# Shaping a nanobody against a PilZ domain

The target was a PilZ domain-containing protein from an unclassified member of the Acidobacteriota, and its sequence here may cover just one domain.

Target sequence: MDDERRSDRRVGVNLSTRWRGVTGSHEGRIEDLSVNGCFVNTKGAADVGEIISLLIKRPSGQWLPLRGKVVSTQQLVGFSLSFSILDEKEQQSLRELVEIHA

The site lay mostly on β-strands, with contributions from loops and a helix. It mixed positively charged arginines with hydrophobic side chains, including tryptophan, leucine, isoleucine and proline. The binder was a nanobody, which met this surface with its three CDR loops and part of its framework.

Starting nanobody: QVKLEESGGGLVQAGGSLRLSCAASGSTSSIYMVGWFRQAPGKEREFVADIARKSNFTYYADSVKGRFTIYRDNYKNTVYLQMNSLKPEDTAVYYCNAFDASTAEFYWGQGTQVTVSS

Backbone model:
């Protein structure tokens, strides 16, 4: 559908994540997801502008590797991440993950 | 399962250059990102640079942009950090970090000391 092509479509999810920032390695939950970004619920701290390496656990149990920049934070809750492009295969996997949860 | 060994640190005068190496061994086929972090005495660890294993994507901290270059040799399973125009503020222990996409494991090296004298 045409709505699935919009880059701002966000879907509610509850997926495990592991991520690395400037202070080290952390765990969390992905609470929303789009082709452009996600919200990470986590006890780990991150600052706006920080580059994050992120793995999102797919329903299959396989990890999806992504990379992004922190665009906003919520104290003691987590942060919003805007994804950077790594390669075409990761991008396609992200589109599919969003579509499954749409 | 993955071991990281840093080398190339040392003492250098300001304006000089060093090349750090991070050699990975073990089950390395699913490492997707390798990066460098550093920690100066009395300061928090900070990101320096990283590189993807399967593309030429790189990213640098603003404080090192234009002076440091990260690159890889996939045949040797080694990532390099070329550090030029070194400043006393670059003095730190430099750590390699690898992120494995199949196991979601992070691996850290033991660190290598870089000391830049004025």
């Amino acid at each position: 559908m045409d709505d699935e092509r919009r880059s701002d479509r966000r879907v509610g999810v509850n997926l495990s994540t592991r991520w690395r920032g400037v202070t080290g390695s952390h765990e969390g939950r992905i609470e929303d997801l789009s082709v452009n970004g996600c919200f990470v619920n986590t006890k780990g701290a991150a600052d706006v502008g920080e580059i994050i390496s992120l793995l999102i656990k797919r329903p299959s149990g396989q990890w999806l590797p992504l990379r992004g920049k922190v665009v906003s934070t919520q104290q003691l809750v987590g942060f919003s991440l805007s994804f950077s492009i790594l390669d075409e295969k990761e991008q396609q996997s992200l589109r599919e993950l969003v579509e499954i949860h749409a | 399962q993955v071991k990281l060994e840093e080398s190339g640190g040392g003492l250098v005068q300001a304006g000089g250059s060093l090349r750090l190496s991070c050699a990975a061994s073990g089950s390395t086929s699913s490492i997707y990102m390798v990066g460098w972090f550093r920690q100066a005495p009395g300061k928090e660890r900070e990101f320096v640079a990283d590189i993807a294993r399967k593309s030429n994507f790189t990213y640098y901290a603003d404080s090192v942009k234009g002076r440091f270059t990260i690159y890889r040799d996939n045949y040797k399973n080694t990532v390099y950090l070329q550090m030029n125009s070194l400043k006393p503020e670059d003095t730190a222990v430099y750590y390699c970090n690898a992120f494995d996409a199949s196991t979601a494991e992070f691996y850290w090296g033991q660190g290598t000391q870089v000391t830049v004298s004025s």

Everything said here about structures and binding came from computational prediction, with nothing measured. Residues are numbered sequentially along each chain, without an antibody numbering scheme. Each step made one substitution in the reference, meaning the best design up to that point, and was judged against it.

## CDR3 and the residues facing the target's arginines

The first step changed Ala104 to Gly in CDR3, and predicted binding was weaker. The alanine had rested against the target's Arg18 and Trp63 while its backbone formed a hydrogen bond to Arg18. Glycine kept the bond but lost the packing. The binder's Glu105 gained a salt bridge to Arg18, while its Phe37 and Phe57 lost touch with the target's Val22 and Leu86, respectively. The methyl group probably filled a small space, and glycine may also have loosened the loop.

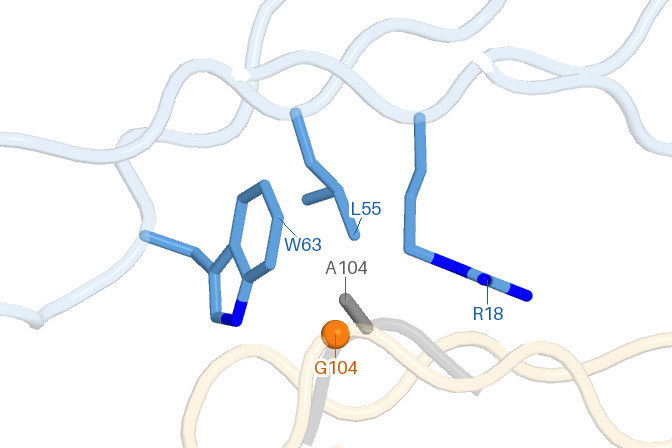
Ala104 to Gly, with the old side chain in gray, the new residue in orange and the target's Arg18, Leu55 and Trp63 in blue. Here and below, any dashes link polar atoms that lie close in one sampled model; some don't hold up in repeat predictions, and the text doesn't count them.

Changing Met33 to Ala in CDR1 gave a design that ranked lower. Methionine had lain against the target's Arg67, whereas alanine made no lasting contact, and the binder's Phe57 also came away from that arginine. An arginine offers a hydrocarbon stalk as well as a charged tip, and alanine was probably too short to reach either.

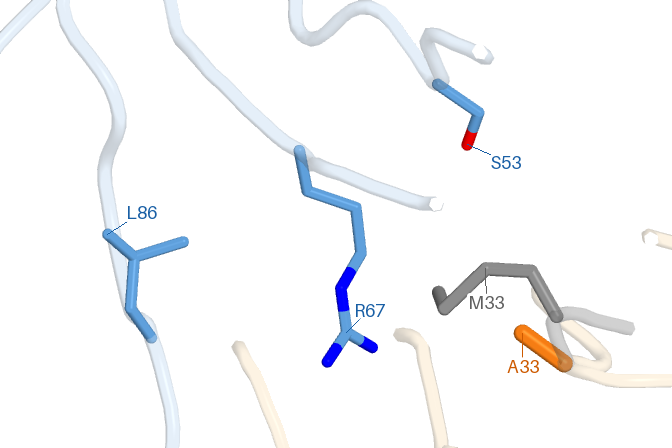
Met33 to Ala, shown with the target's Ser53, Arg67 and Leu86.

The substitution of Phe106 to Leu in CDR3 was expected to reduce affinity. The ring had spread across the target's Arg18, Trp19, Arg20 and Ser25, but leucine reached only Arg20 and Ser25. The binder's Phe99 picked up contact with Arg20, and its Asp50 lost a salt bridge to the target's Arg67. A flat aromatic face can lie along arginine side chains, which may be why it suited this patch better than a smaller, branched group.

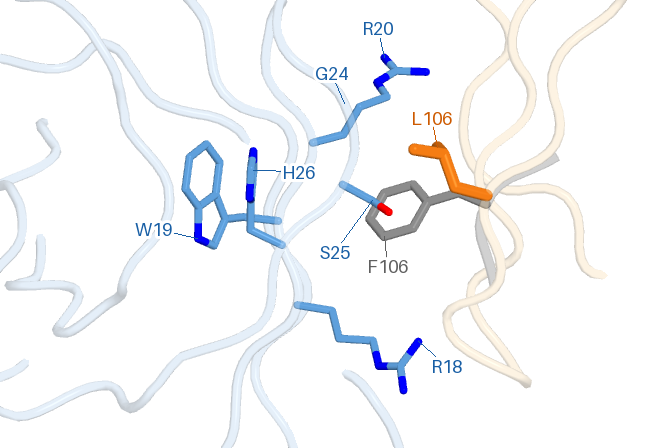
Phe106 to Leu among target residues including Arg18, Trp19, Arg20 and Ser25.

In CDR2, Asp50 to Pro ranked far lower. The aspartate had both touched the target's Arg67 and paired with its charge. The proline variant could not be placed reliably on the target, so its contacts were unknown. Proline removes the charge and restricts the backbone, and either effect could have done the damage.

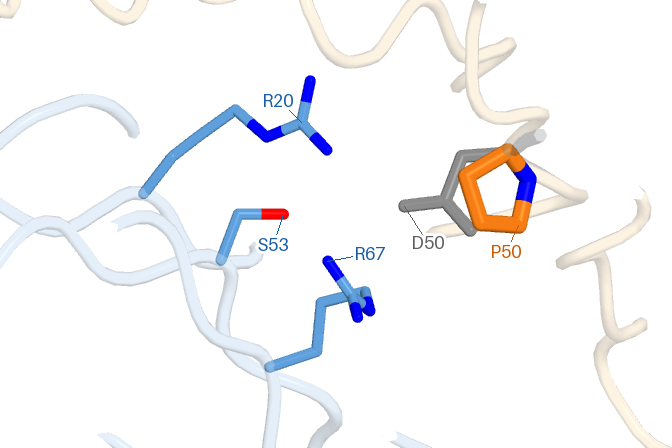
Asp50 to Pro, with the target's Arg20, Ser53 and Arg67.

Back in CDR3, Ala104 to Tyr made predicted binding much weaker. Alanine had fitted against the target's Arg18 and Trp63, but with tyrosine no trustworthy arrangement of the complex emerged. Together with the glycine result, this suggested a space that rewarded a methyl group and could not hold a large ring.

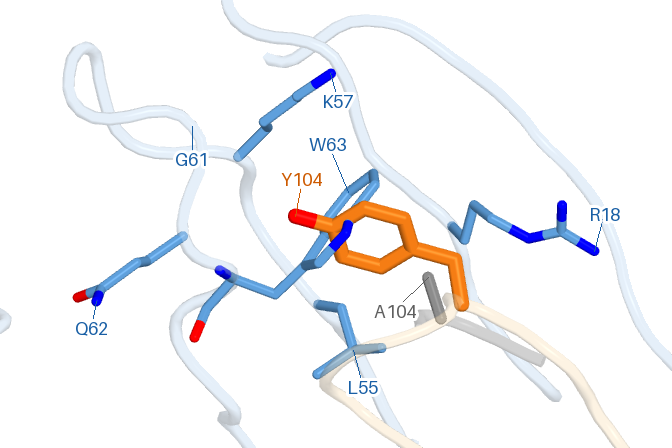
Ala104 to Tyr, laid onto the earlier design's pose, with target residues including Arg18, Leu55 and Trp63.

The next step, Asp100 to Tyr in CDR3, lowered the ranking. Both residues only grazed the target's Leu55, so the contacts did not explain the difference.

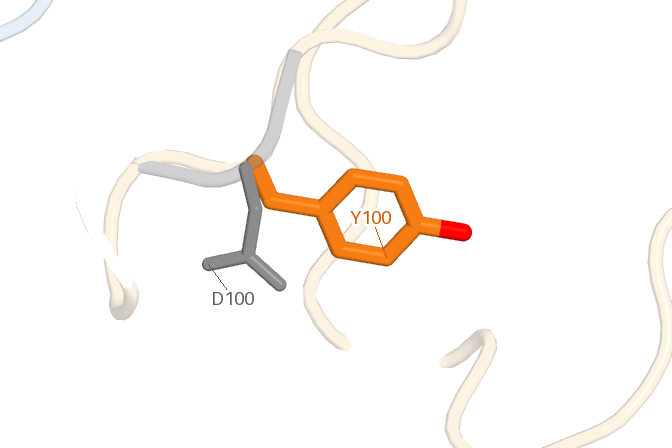
Asp100 to Tyr, with no target residue near enough to be drawn.

## CDR2, CDR3 and the hydrophobic strand surface

With Tyr59 to Trp in CDR2, expected affinity fell sharply. Tyrosine had leaned on the target's Ile51, and the tryptophan variant had no dependable binding position. Both side chains are aromatic, but the larger double ring may not have fitted the same space. The starting nanobody was still the reference.

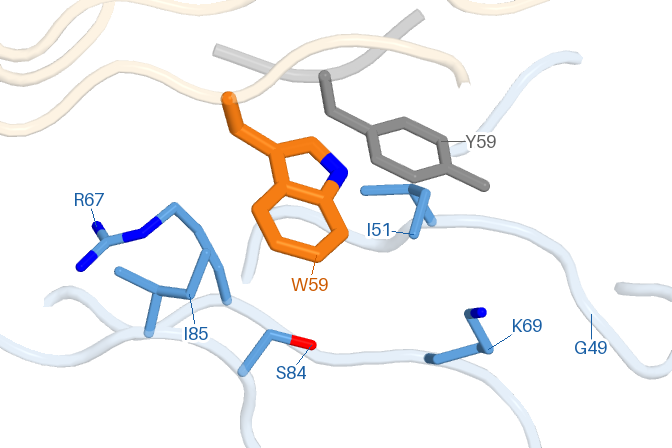
Tyr59 to Trp, with target residues including Ile51, Arg67, Lys69 and Ile85.

Ala101 to Val in CDR3 strengthened predicted binding, and this design became the reference. Alanine had touched the target's Pro65, and valine kept that contact while also reaching Trp63. Its extra methyl groups probably covered more of the nonpolar surface formed by these rings, with only a modest increase in bulk.

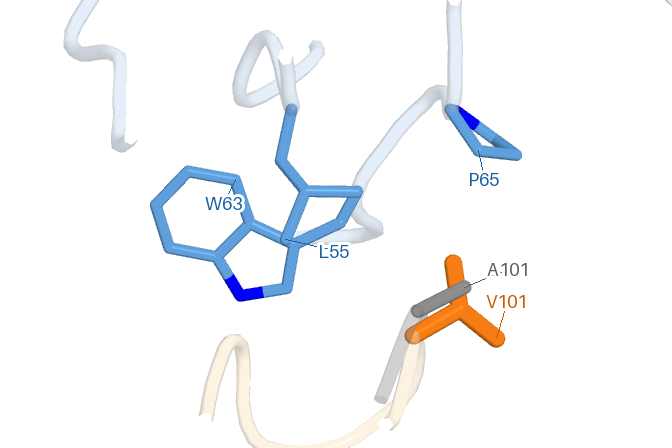
Ala101 to Val beside the target's Leu55, Trp63 and Pro65.

On that background, changing the binder's Arg53 to Leu in CDR2 ranked higher and was also carried forward. Neither side chain held a persistent contact with the target, so the interface offered no direct explanation. Removing a positive charge from a binder facing an arginine-rich site might have helped, but that remained conjecture.

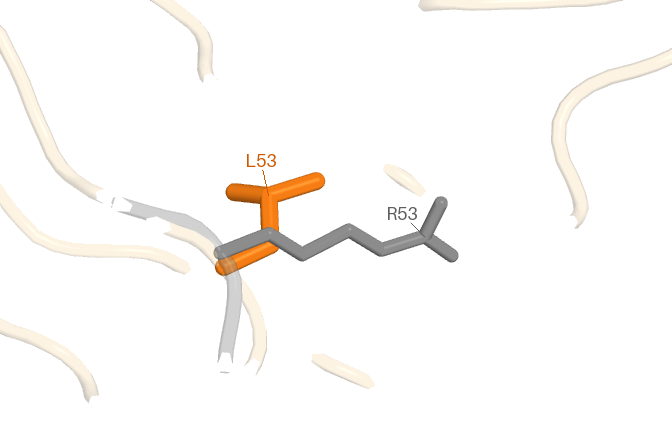
Arg53 to Leu in the binder, with no target residue within drawing distance.

Next door, Ala52 to Tyr was expected to reduce affinity greatly. Alanine had made no stable contact, whereas tyrosine reached Glu90 on the target's helix. Other contacts shifted too. The binder's Phe57 left the target's Leu86 and Asp87 for Ile85, and its Phe37 lost Val22. Its Tyr59 and Phe99 gained the target's Arg67 and Arg20, respectively. The added bulk may have displaced neighbours from better positions, at a cost the new contacts did not repay.

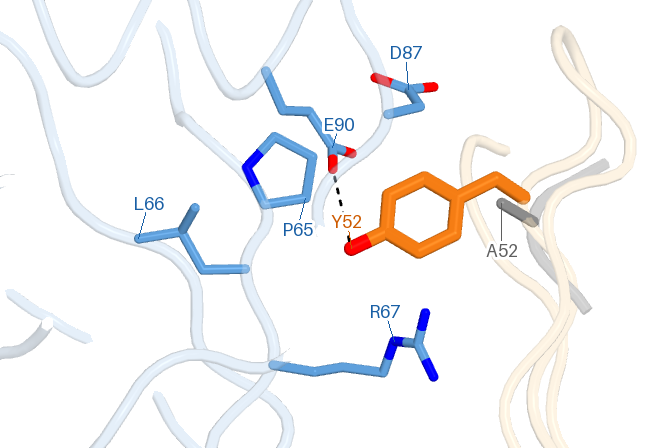
Ala52 to Tyr, with the target's Pro65, Leu66, Arg67, Asp87 and Glu90.

Ala104 to Leu in CDR3 ranked far below the reference. Alanine's packing against the target's Arg18 and Trp63 gave way to a complex too uncertain to interpret. Glycine, tyrosine and leucine had now all fared worse, which pointed to a narrow size requirement that extra hydrophobicity could not override.

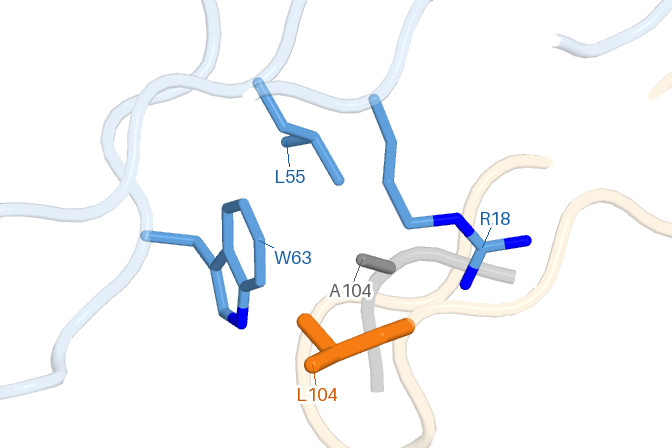
Ala104 to Leu, shown with the target's Arg18, Leu55 and Trp63.

## The polar contacts and their neighbours

Predicted binding was far weaker after Asn97 to Asp in CDR3. Asparagine's hydrogen bond to the target's Arg20 became a salt bridge, while the binder's Tyr59 lost its contact with the target's Ile51. A charge pair can look like an upgrade, but a carboxylate is harder to strip of water than a neutral amide. That cost, or the lost packing, may have outweighed the attraction.

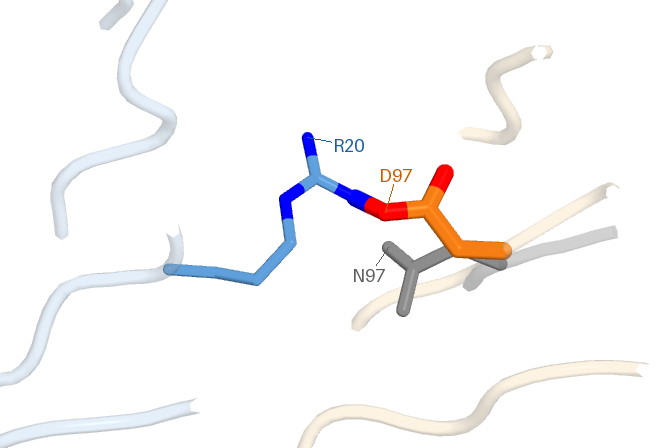
Asn97 to Asp, with the target's Arg20.

Asp50 to Pro was then tried again, this time with Val101 and Leu53 in place, and it ranked much lower. The aspartate had still been paired with the target's Arg67, and once more the variant could not be positioned with confidence. The gains elsewhere had evidently not made proline tolerable here.

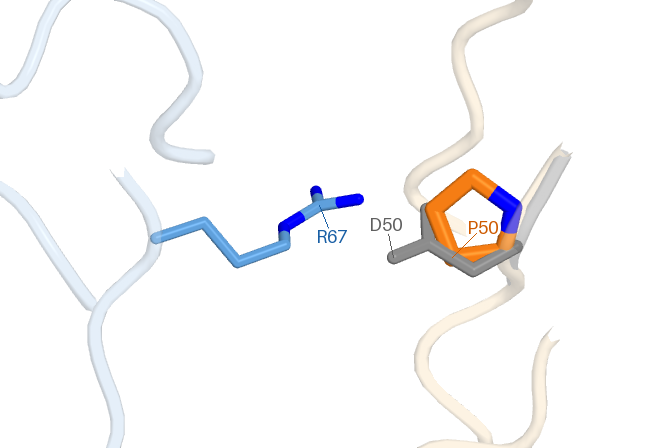
Asp50 to Pro, laid onto the earlier design's pose, with the target's Arg67.

Phe99 to Met in CDR3 was expected to enhance affinity, and it joined the reference. Methionine covered the same target residues as the ring had, namely Ser53, Leu55 and Pro65. Elsewhere, the binder's Ser55 met the target's Asp87, and its Tyr59 traded the target's Ile85 for Arg67. The binder's Met33 eased away from Arg67, and its Phe106 from the target's Ser25. A flexible hydrophobic chain may have let the surfaces settle together better than a rigid ring did.

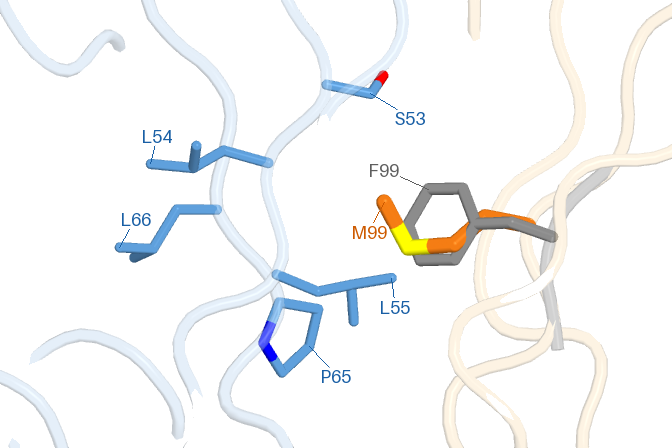
Phe99 to Met, with target residues including Ser53, Leu55 and Pro65.

Met33 to Glu in CDR1 left predicted binding about the same, so methionine stayed. By now it only brushed the target's Ser53 and Arg67. Glutamate formed salt bridges with the target's Arg20 and Arg67 and a hydrogen bond to Ser53. The binder's Phe106 regained the target's Ser25, while its Tyr59 lost Arg67. The new polar bonds may have just offset the cost of taking a charge out of water.

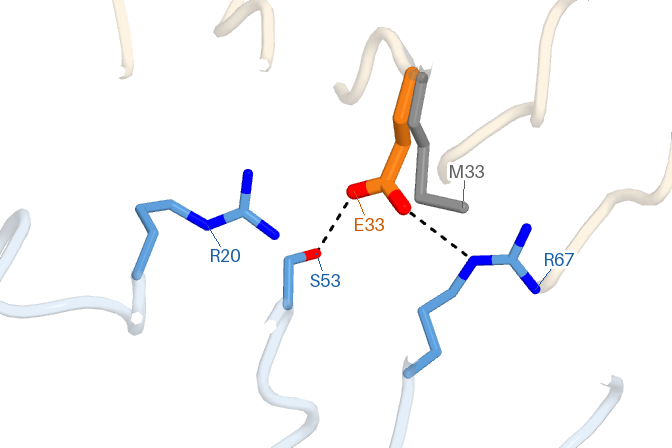
Met33 to Glu, with the target's Arg20, Ser53 and Arg67.

Thr103 to Arg in CDR3 ranked roughly level with the reference and was not kept. Threonine had skimmed the target's Trp63, and arginine found no consistent partner. The binder's Asp50 gained packing against the target's Arg67, while its Ala104 lost packing against Arg18. Position 103 probably pointed mostly toward solvent.

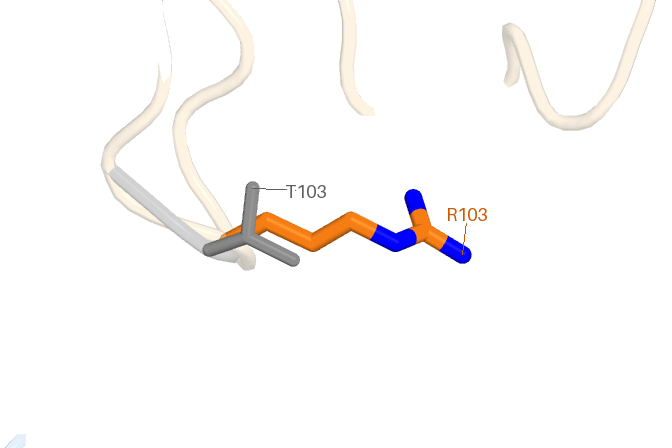
Thr103 to Arg, with no target residue close enough to appear.

## The interface as a whole

The best design carried Arg53 to Leu, Phe99 to Met and Ala101 to Val. It ranked far higher than the starting nanobody, and its interface was predicted with confidence.

Final nanobody: QVKLEESGGGLVQAGGSLRLSCAASGSTSSIYMVGWFRQAPGKEREFVADIALKSNFTYYADSVKGRFTIYRDNYKNTVYLQMNSLKPEDTAVYYCNAMDVSTAEFYWGQGTQVTVSS

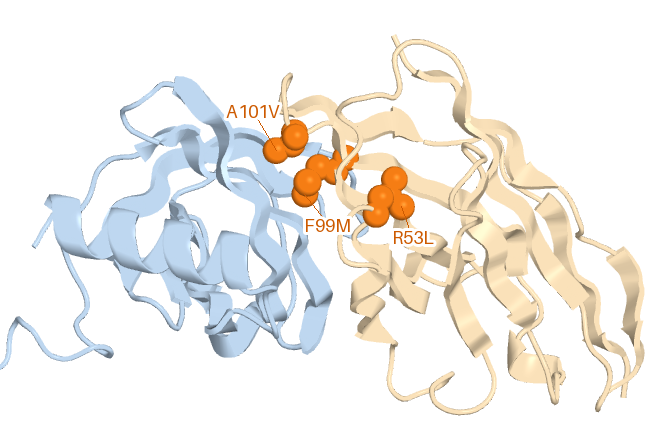
The whole final complex, with the target in pale blue, the binder in pale orange and the side chains that differ from the start as orange spheres.

The predictions favored a CDR3 with closely fitted nonpolar side chains. That meant flexible methionine at 99 over the target's Ser53, Leu55 and Pro65, and compact valine at 101 against Leu55, Trp63 and Pro65. Alanine suited 104, where it met the target's Arg18 and Trp63 and hydrogen-bonded to Arg18 through its backbone. An aromatic ring was preferred at 106, which ended up against the target's Trp19, Arg20, Ser53 and Leu55.

Around this patch, the predictions favored neutral Asn97 for the target's Arg20, acidic Asp50 for its Arg67, and Tyr59 against its Ile51 and Arg67. Leucine outranked arginine at binder position 53 without any lasting contact. Position 33 appeared to want a side chain longer than alanine, though adding a charge brought no gain. The binder's Tyr32, Ser55 and Phe57 and the framework's Phe37, Phe47 and Trp108 also touched the target but were never varied. Nor was its Glu44, which sat near the like charge of the target's Asp47.

The changes to avoid, by these predictions, were bulky residues at binder positions 52 and 104, glycine at 104, tryptophan at 59, proline at 50, aspartate at 97, tyrosine at 100 and leucine at 106. Modest adjustments of hydrophobic shape fared better on this surface than added large rings or extra salt bridges.